# Mutating a minibinder against a Eurybiavirus 4'-phosphopantetheinyl transferase domain

The surface this binder covers has a helix rich in positive charge, a connecting loop and the exposed edge of a strand. It belongs to a Eurybiavirus protein containing a 4'-phosphopantetheinyl transferase domain. All structures and binding effects here were computed, and none was measured.

Target sequence: MPQVIFETKDWSTMVFLFTNIDEPNHNGKAMTRAALREFIARQPVDSCVEPINVHWNKSDTHTYCVVACSRERVGVDIEYMKKRPFEKISRRYFDPTEVTDDMEIFFDIWCQKEAYTKWKKEKIADNMRAVVTRPMIPLDNLPDNTVGYLCT

Starting binder, 68 residues: MDEELDLLIDKFVDIIMEENPDDDDGSVTIRKFKVEDGDKEYYELIVRIGDNIFVIIPDPLNDKKKKQ

Backbone model:
């Protein structure tokens, strides 16, 4: 069973973490399958009158992968932080108020924009400039040096 | 968890994965309901994927009748 790093009390939204995805027994289909299996198992049986929507969205970085599953539209992003020309990138692609040379601030903003863009189902380039105004859920329980956000 | 339901969910997820080649992002609509037939109770799982509807019920008697 994959590790659950986020869940609502009613299991309407769950996020599953997979580590060591560069090893032979990990592949994208198997991880999504495992997440969907656990999520669907937790959905109520009394749903025979009303259909349940099941949405999923996956993000991987470094040797880690998360799969978010939800009854509502969902986007998720995780980013393993590493040194980049943060001021140059943020000046070119972010809102002017978001320009930064700090790694943690940069990836915090970037990760939110990515999760939001996936939730919107639009190209990332179309949404990187604008400040994210939708409430974002930071993911806890991620491996060291990894940030993550969930958009529902 | 009911062992019968677990097996049905495994089959259900297999169908979802077979019909959705993109494992990165997707959505389906499902129903899980209990059917009473005399003294017997069993589960039916229905999934809509695009224009297709798949119904999964317990083997041996009814499983193939409702797969689509």
């Amino acid at each position: 069973m994959p590790q659950v790093i986020f869940e609502t009390k009613d299991w309407s939204t769950m996020v599953f973490l997979f580590t060591n995805i560069d090893e032979p027994n990990h592949n994208g289909k198997a991880m999504t399958r495992a997440a969907l299996r656990e999520f669907i198992a937790r959905q109520p049986v009394d749903s025979c009158v009303e259909p349940i929507n099941v949405h999923w969205n996956k993000s991987d970085t470094h040797t880690y992968c998360v799969v978010a599953c939800s009854r509502e539209r969902v986007g998720v992003d995780i980013e393993y932080m590493k040194k980049r020309p943060f001021e140059k990138i943020s000046r070119r692609y972010f809102d002017p108020t978001e320009v930064t040379d700090d790694m943690e601030i940069f990836f915090d903003i970037w990760c939110q924009k990515e999760a939001y863009t996936k939730w919107k189902k639009e190209k990332i380039a179309d949404n990187m400039r604008a400040v994210v105004t939708r409430p974002m859920i930071p993911l806890d329980n991620l491996p060291d040096n990894t940030v993550g956000y969930l958009c529902t | 968890m009911d062992e019968e339901l677990d097996l049905l969910i495994d089959k259900f997820v297999d169908i979802i994965m077979e019909e959705n080649p993109d494992d990165d992002d997707g959505s389906v609509t499902i129903r899980k309901f209990k059917v009473e037939d005399g003294d017997k109770e069993y589960y039916e799982l229905i999934v809509r994927i695009g224009d297709n509807i798949f119904v999964i019920i317990p083997d041996p008697l009814n499983d193939k009748k409702k797969k689509q």

In the starting model, the binder's first helix lay against the target helix around R33 and R37, and its first strand paired with the target strand running from I52 to K58. Each step mutated the current lead, meaning the best design so far.

## Step 1: D10E and D24K

This variant was predicted to bind about as strongly as the current lead and was not kept. Binder E10 retained the salt bridge to target R37 but lost a backbone hydrogen bond to target R33. Binder K24 gave up the salt bridge to target K58 while preserving their backbone pairing, so that charge pair appeared dispensable.

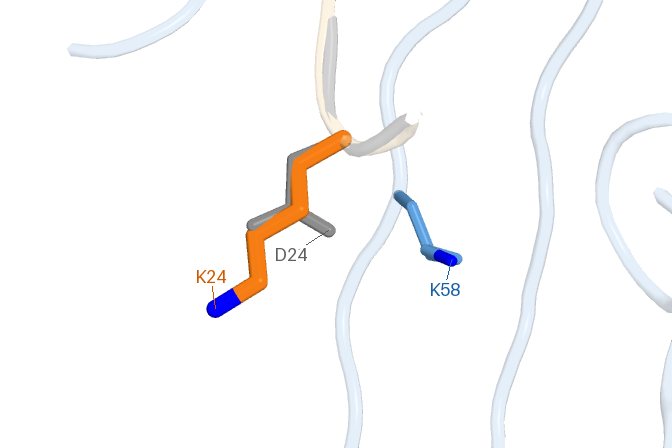
Binder D24K beside target K58, with the old side chain gray, the new one orange and target residues blue. Only one of the repeated predictions is pictured each time, with dashes for its possible hydrogen bonds; the text counts only contacts that most of the models share.

## Step 2: I30V

Under I30V, the modelled interaction was disfavored. Binder I30 had nestled against target I40, I52 and V54. Valine, one carbon smaller, kept the backbone pairing but nestled only against V54, probably leaving this hydrophobic patch underfilled.

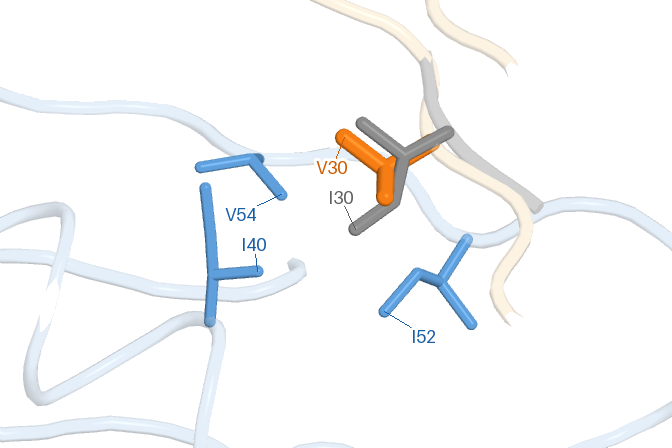
Binder I30V with target I40, I52 and V54.

## Step 3: N20V, S27E and I30V

With these introduced, the predicted verdict was little change, and the lead stayed. Binder V20 and E27 touched target W56 and H55, respectively, as their predecessors had, while V30 again fell short of target I40 and I52. The other mutations may have offset that loss, though the contacts do not show how.

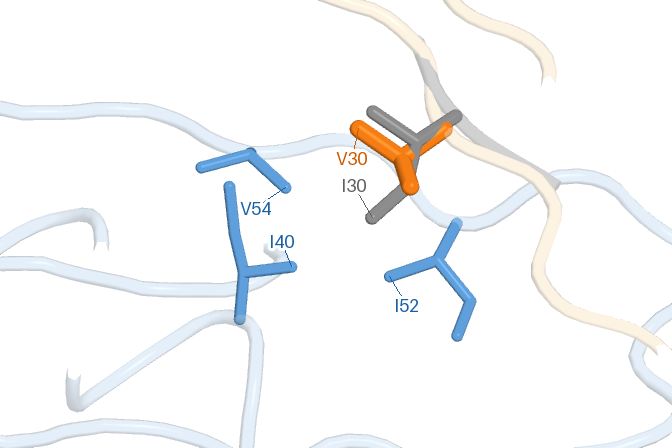
Binder I30V, in the triple mutant, with target I40, I52 and V54.

## Step 4: M1E and N20D

Predicted binding strength was far lower than the lead's. Binder M1 had rested on target A41, and binder N20 on target W56, but the variant could not be placed reliably. Putting acids against nonpolar groups may be costly, although either mutation could be responsible.

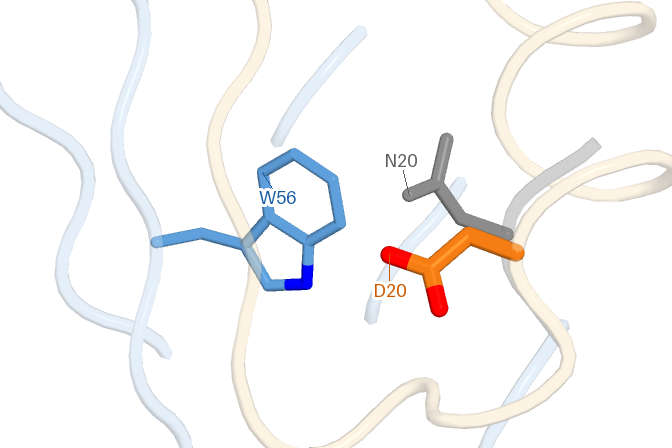
Binder N20D with target W56.

## Step 5: V28Q, K32Y and F33I

This variant was expected to bind less strongly than the lead. Binder Q28 lost valine's contact with target W56. Binder Y32 lay against target I40 and V45 without lysine's hydrogen bonds to the target backbone, and binder I33 reached target S47. Polar glutamine may be a poor neighbor for tryptophan, but its effect was not isolated.

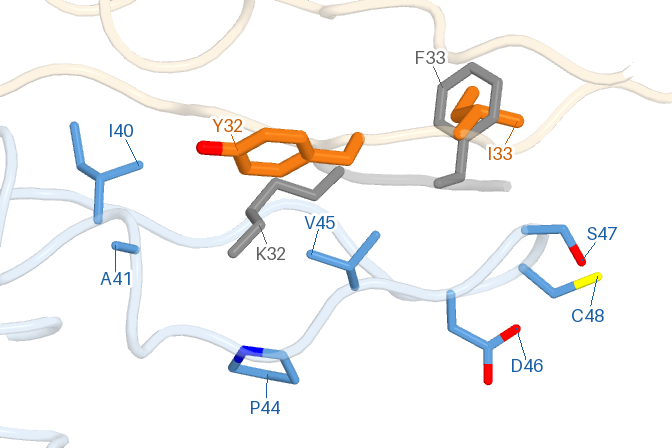
Binder K32Y and F33I with target I40, A41 and P44 through C48.

## Step 6: I30R

Under I30R, the computed interaction was strongly disfavored, and no trustworthy pose emerged. A long, charged arginine is presumably hard to accommodate where isoleucine had fitted among target I40, I52 and V54.

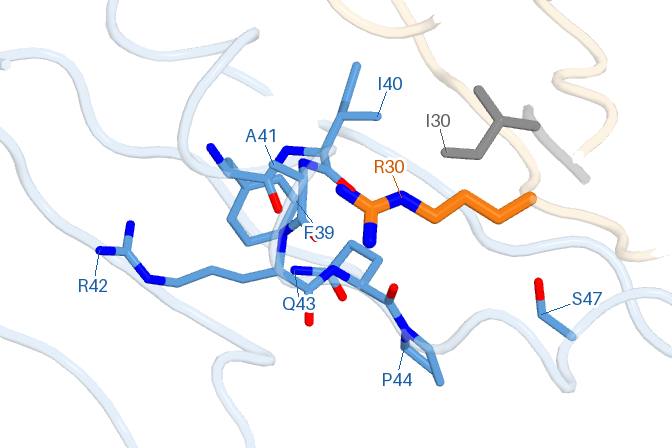
Binder I30R laid onto the earlier design's pose, with target F39 through P44 and S47.

## Step 7: D23P, D24N and S27V

The predicted verdict was improvement, and this variant became the current lead. Binder P23 stayed against target G28 and K29, shedding aspartate's salt bridge to target K58. Binder N24 traded its own salt bridge to K58 for a hydrogen bond, and binder D22 gained a backbone hydrogen bond to target W56.

Binder V27 still touched target H55. Proline may have stiffened the loop, and valine suits a strand, but the credit belongs to the group.

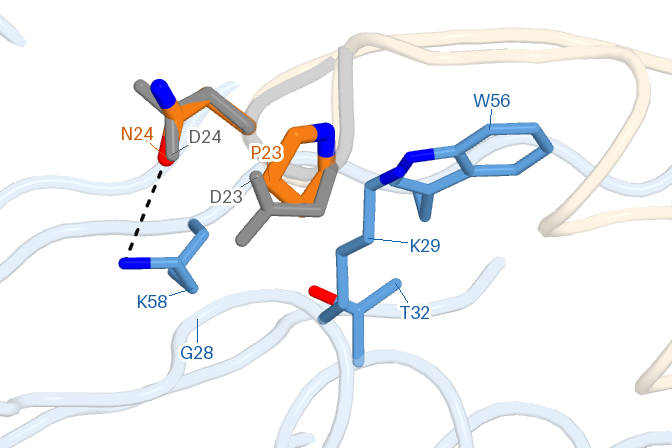
Binder D23P and D24N with target G28, K29, T32, W56 and K58.

## Step 8: K32M

Predicted binding strength was higher, making K32M the new lead. Binder K32 had touched target V45 and hydrogen-bonded to the backbone of target I40, A41 and Q43. Methionine lost those bonds and settled against I40, Q43 and V45. A flexible, uncharged chain probably suits this partly hydrophobic corner because it avoids stripping water from a charge.

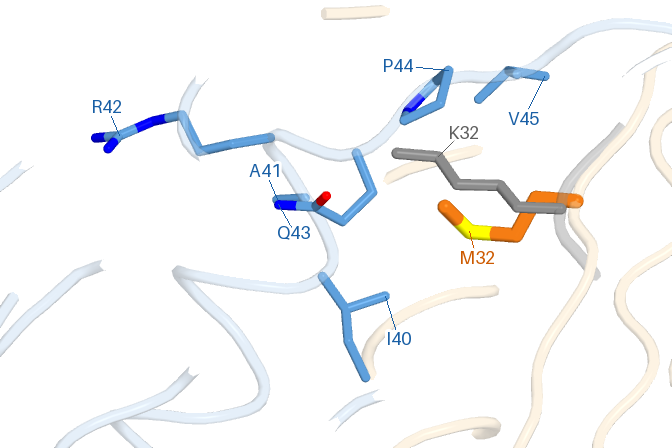
Binder K32M with target I40 through V45.

## Step 9: N24D

This reversion was predicted to bind about as well as the lead, which stayed. Binder D24 restored the salt bridge to target K58 in place of a hydrogen bond. As in step 1, backbone pairing persisted and charge seemed to matter little.

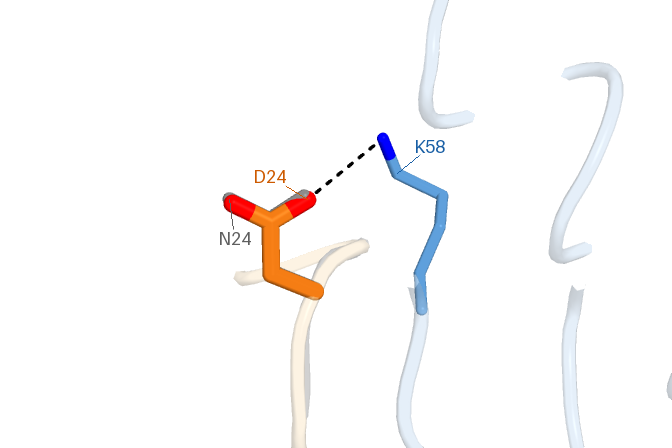
Binder N24D with target K58.

## Step 10: V13F and F33K

Here the modelled interaction was heavily disfavored. Binder V13 had sat among target R33, L36 and R37. Phenylalanine left R37 and reached target K29 and T32, while binder M17 lost contact with target T32 and R33. The ring may have crowded the helices, although binder K33, which made no lasting target contact, could also have contributed.

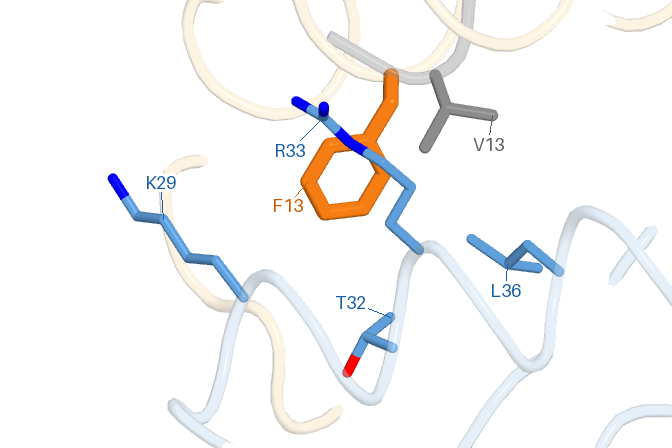
Binder V13F with target K29, T32, R33 and L36, the old binder laid onto the new pose.

## Step 11: I9V and D14E

For this pair, the predicted verdict was impairment. Binder V9 remained against target R37 but touched target I40 instead of A41. Binder E14 kept the salt bridge to target R33. A poorer fit from the smaller valine is plausible, but neither mutation was tried alone.

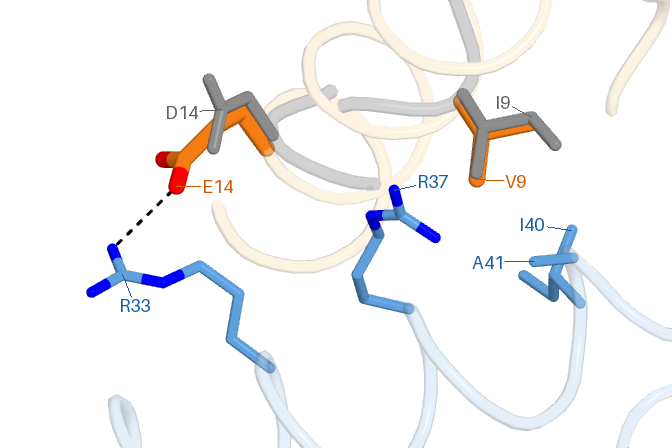
Binder I9V and D14E with target R33, R37, I40 and A41.

## Step 12: V27E

Computed binding strength was roughly level with the lead's, and V27E was not kept. Glutamate preserved the contact with target H55 and added a hydrogen bond to it, while binder F12 slipped off target I40. Position 27 seemed to accept polar and nonpolar side chains alike.

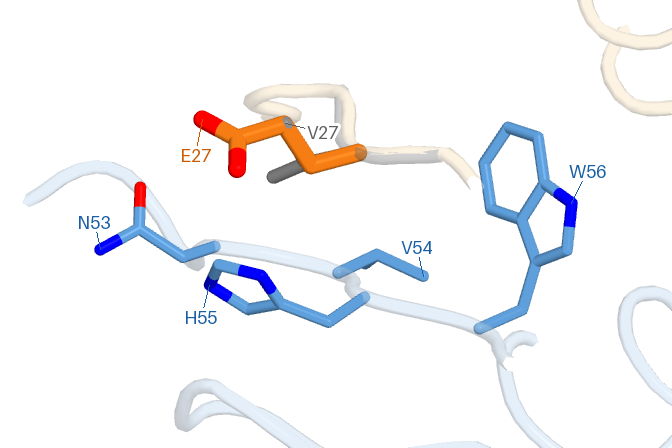
Binder V27E with target N53, V54, H55 and W56.

## Step 13: D14S

This variant was expected to bind about as strongly as the lead, which again stayed. Serine replaced the salt bridge to target R33 with a hydrogen bond, and binder F12 lost target I40. A neutral polar partner apparently sufficed, perhaps because binder D10 was also near R33.

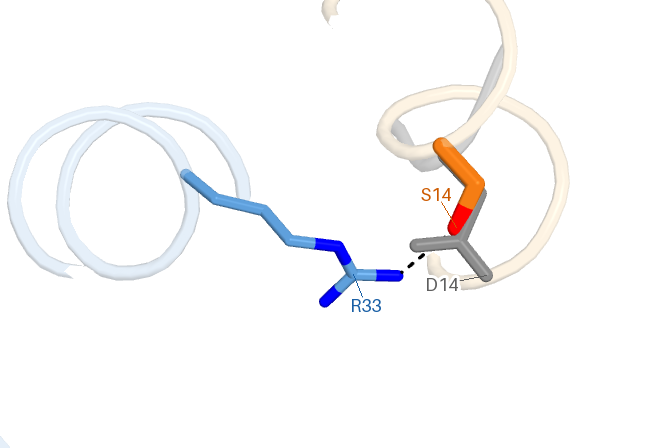
Binder D14S with target R33.

## Step 14: N24D, D25E and I30V

The predicted interaction was essentially unaffected, so none of these carried forward. Binder D24 regained its salt bridge to target K58, while binder E25 lost aspartate's hydrogen bond to target N57 and salt bridge to target K121. Binder V30 missed target I40 but this time held I52 as well as V54, possibly softening the cost seen in step 2.

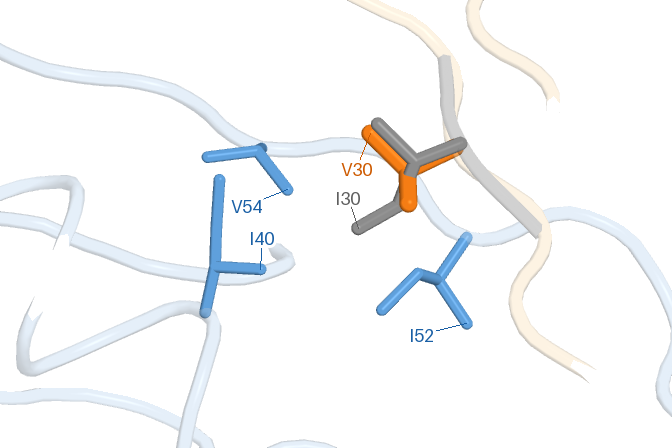
Binder I30V, in this combination, with target I40, I52 and V54.

## Step 15: D6E and N20V

The predicted verdict was improvement, and the pair entered the lead. Binder E6 kept the salt bridge to target R37, and binder V20 kept the contact with target W56. Valine may be a better match than asparagine for that aromatic ring, but the contacts do not explain the gain or say which mutation produced it.

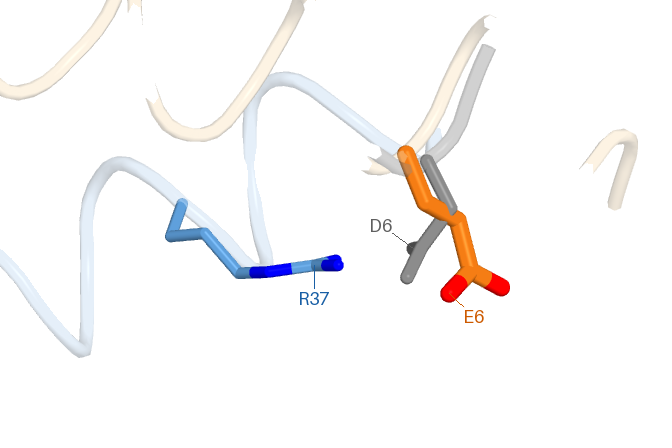
Binder D6E with target R37.

## Step 16: D10P, G26K and V27F

Modelled binding strength fell far below the lead's. Binder P10 touched target R37 but lost the salt bridges to it and to target R33. Binder K26 lost glycine's backbone pairing with target W56, and binder F27 came away from target H55. Proline can distort a helix, and lysine may not fit where glycine did, so both halves of the interface may have suffered.

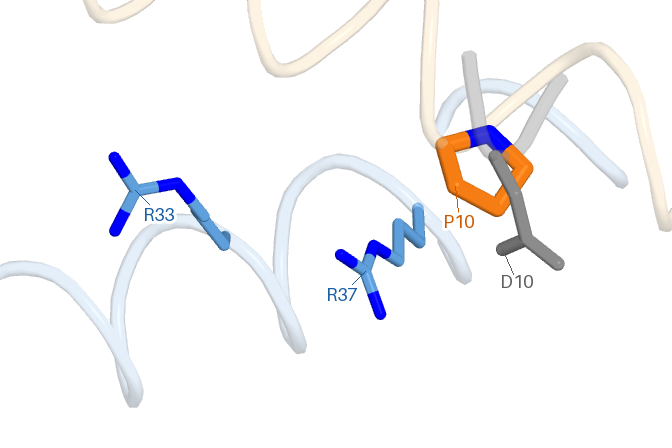
Binder D10P with target R33 and R37.

## The resulting design

The best design overall came from step 15 and carried D6E, N20V, D23P, D24N, S27V and K32M. It was predicted to bind far better than the starting binder, with a confidently modelled interface.

Final binder: MDEELELLIDKFVDIIMEEVPDPNDGVVTIRMFKVEDGDKEYYELIVRIGDNIFVIIPDPLNDKKKKQ

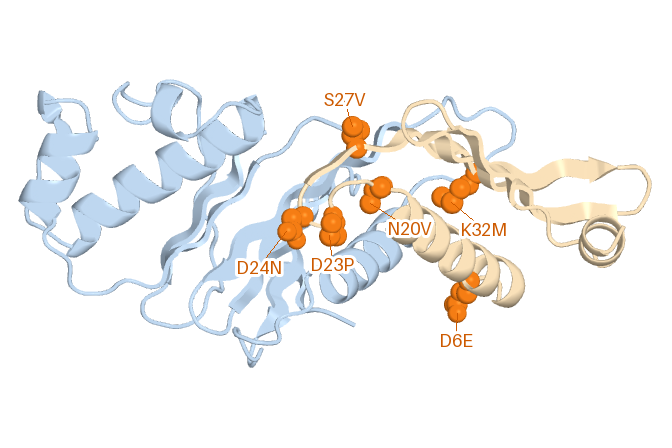
The whole final complex, with the target pale blue, the binder pale orange and side chains that differ from the start as orange spheres.

## What this target wants

The predictions favor backbone pairing along the target's strand edge, through binder positions 24, 26, 28 and 30, supported by well-fitted hydrophobic side chains. The clearest preferences were isoleucine at binder 30, facing target I40 and V54, and methionine at binder 32, facing target I40, Q43 and V45.

Evidence from combined mutations is less certain. It favors binder I9 and V13 against the target helix, V20 and V28 beside target W56, P23 in the loop and G26 in the strand. Acids at binder 6 and 10 complemented target R37 and R33, while binder 14, 24 and 27 tolerated changes of charge.

The predictions argue most directly against arginine at binder 30, with valine there a context-dependent risk. Acids at binder 1 and 20, bulk at 13 or 26, and proline at 10 also deserve caution, since each appeared in a combination predicted to bind far worse.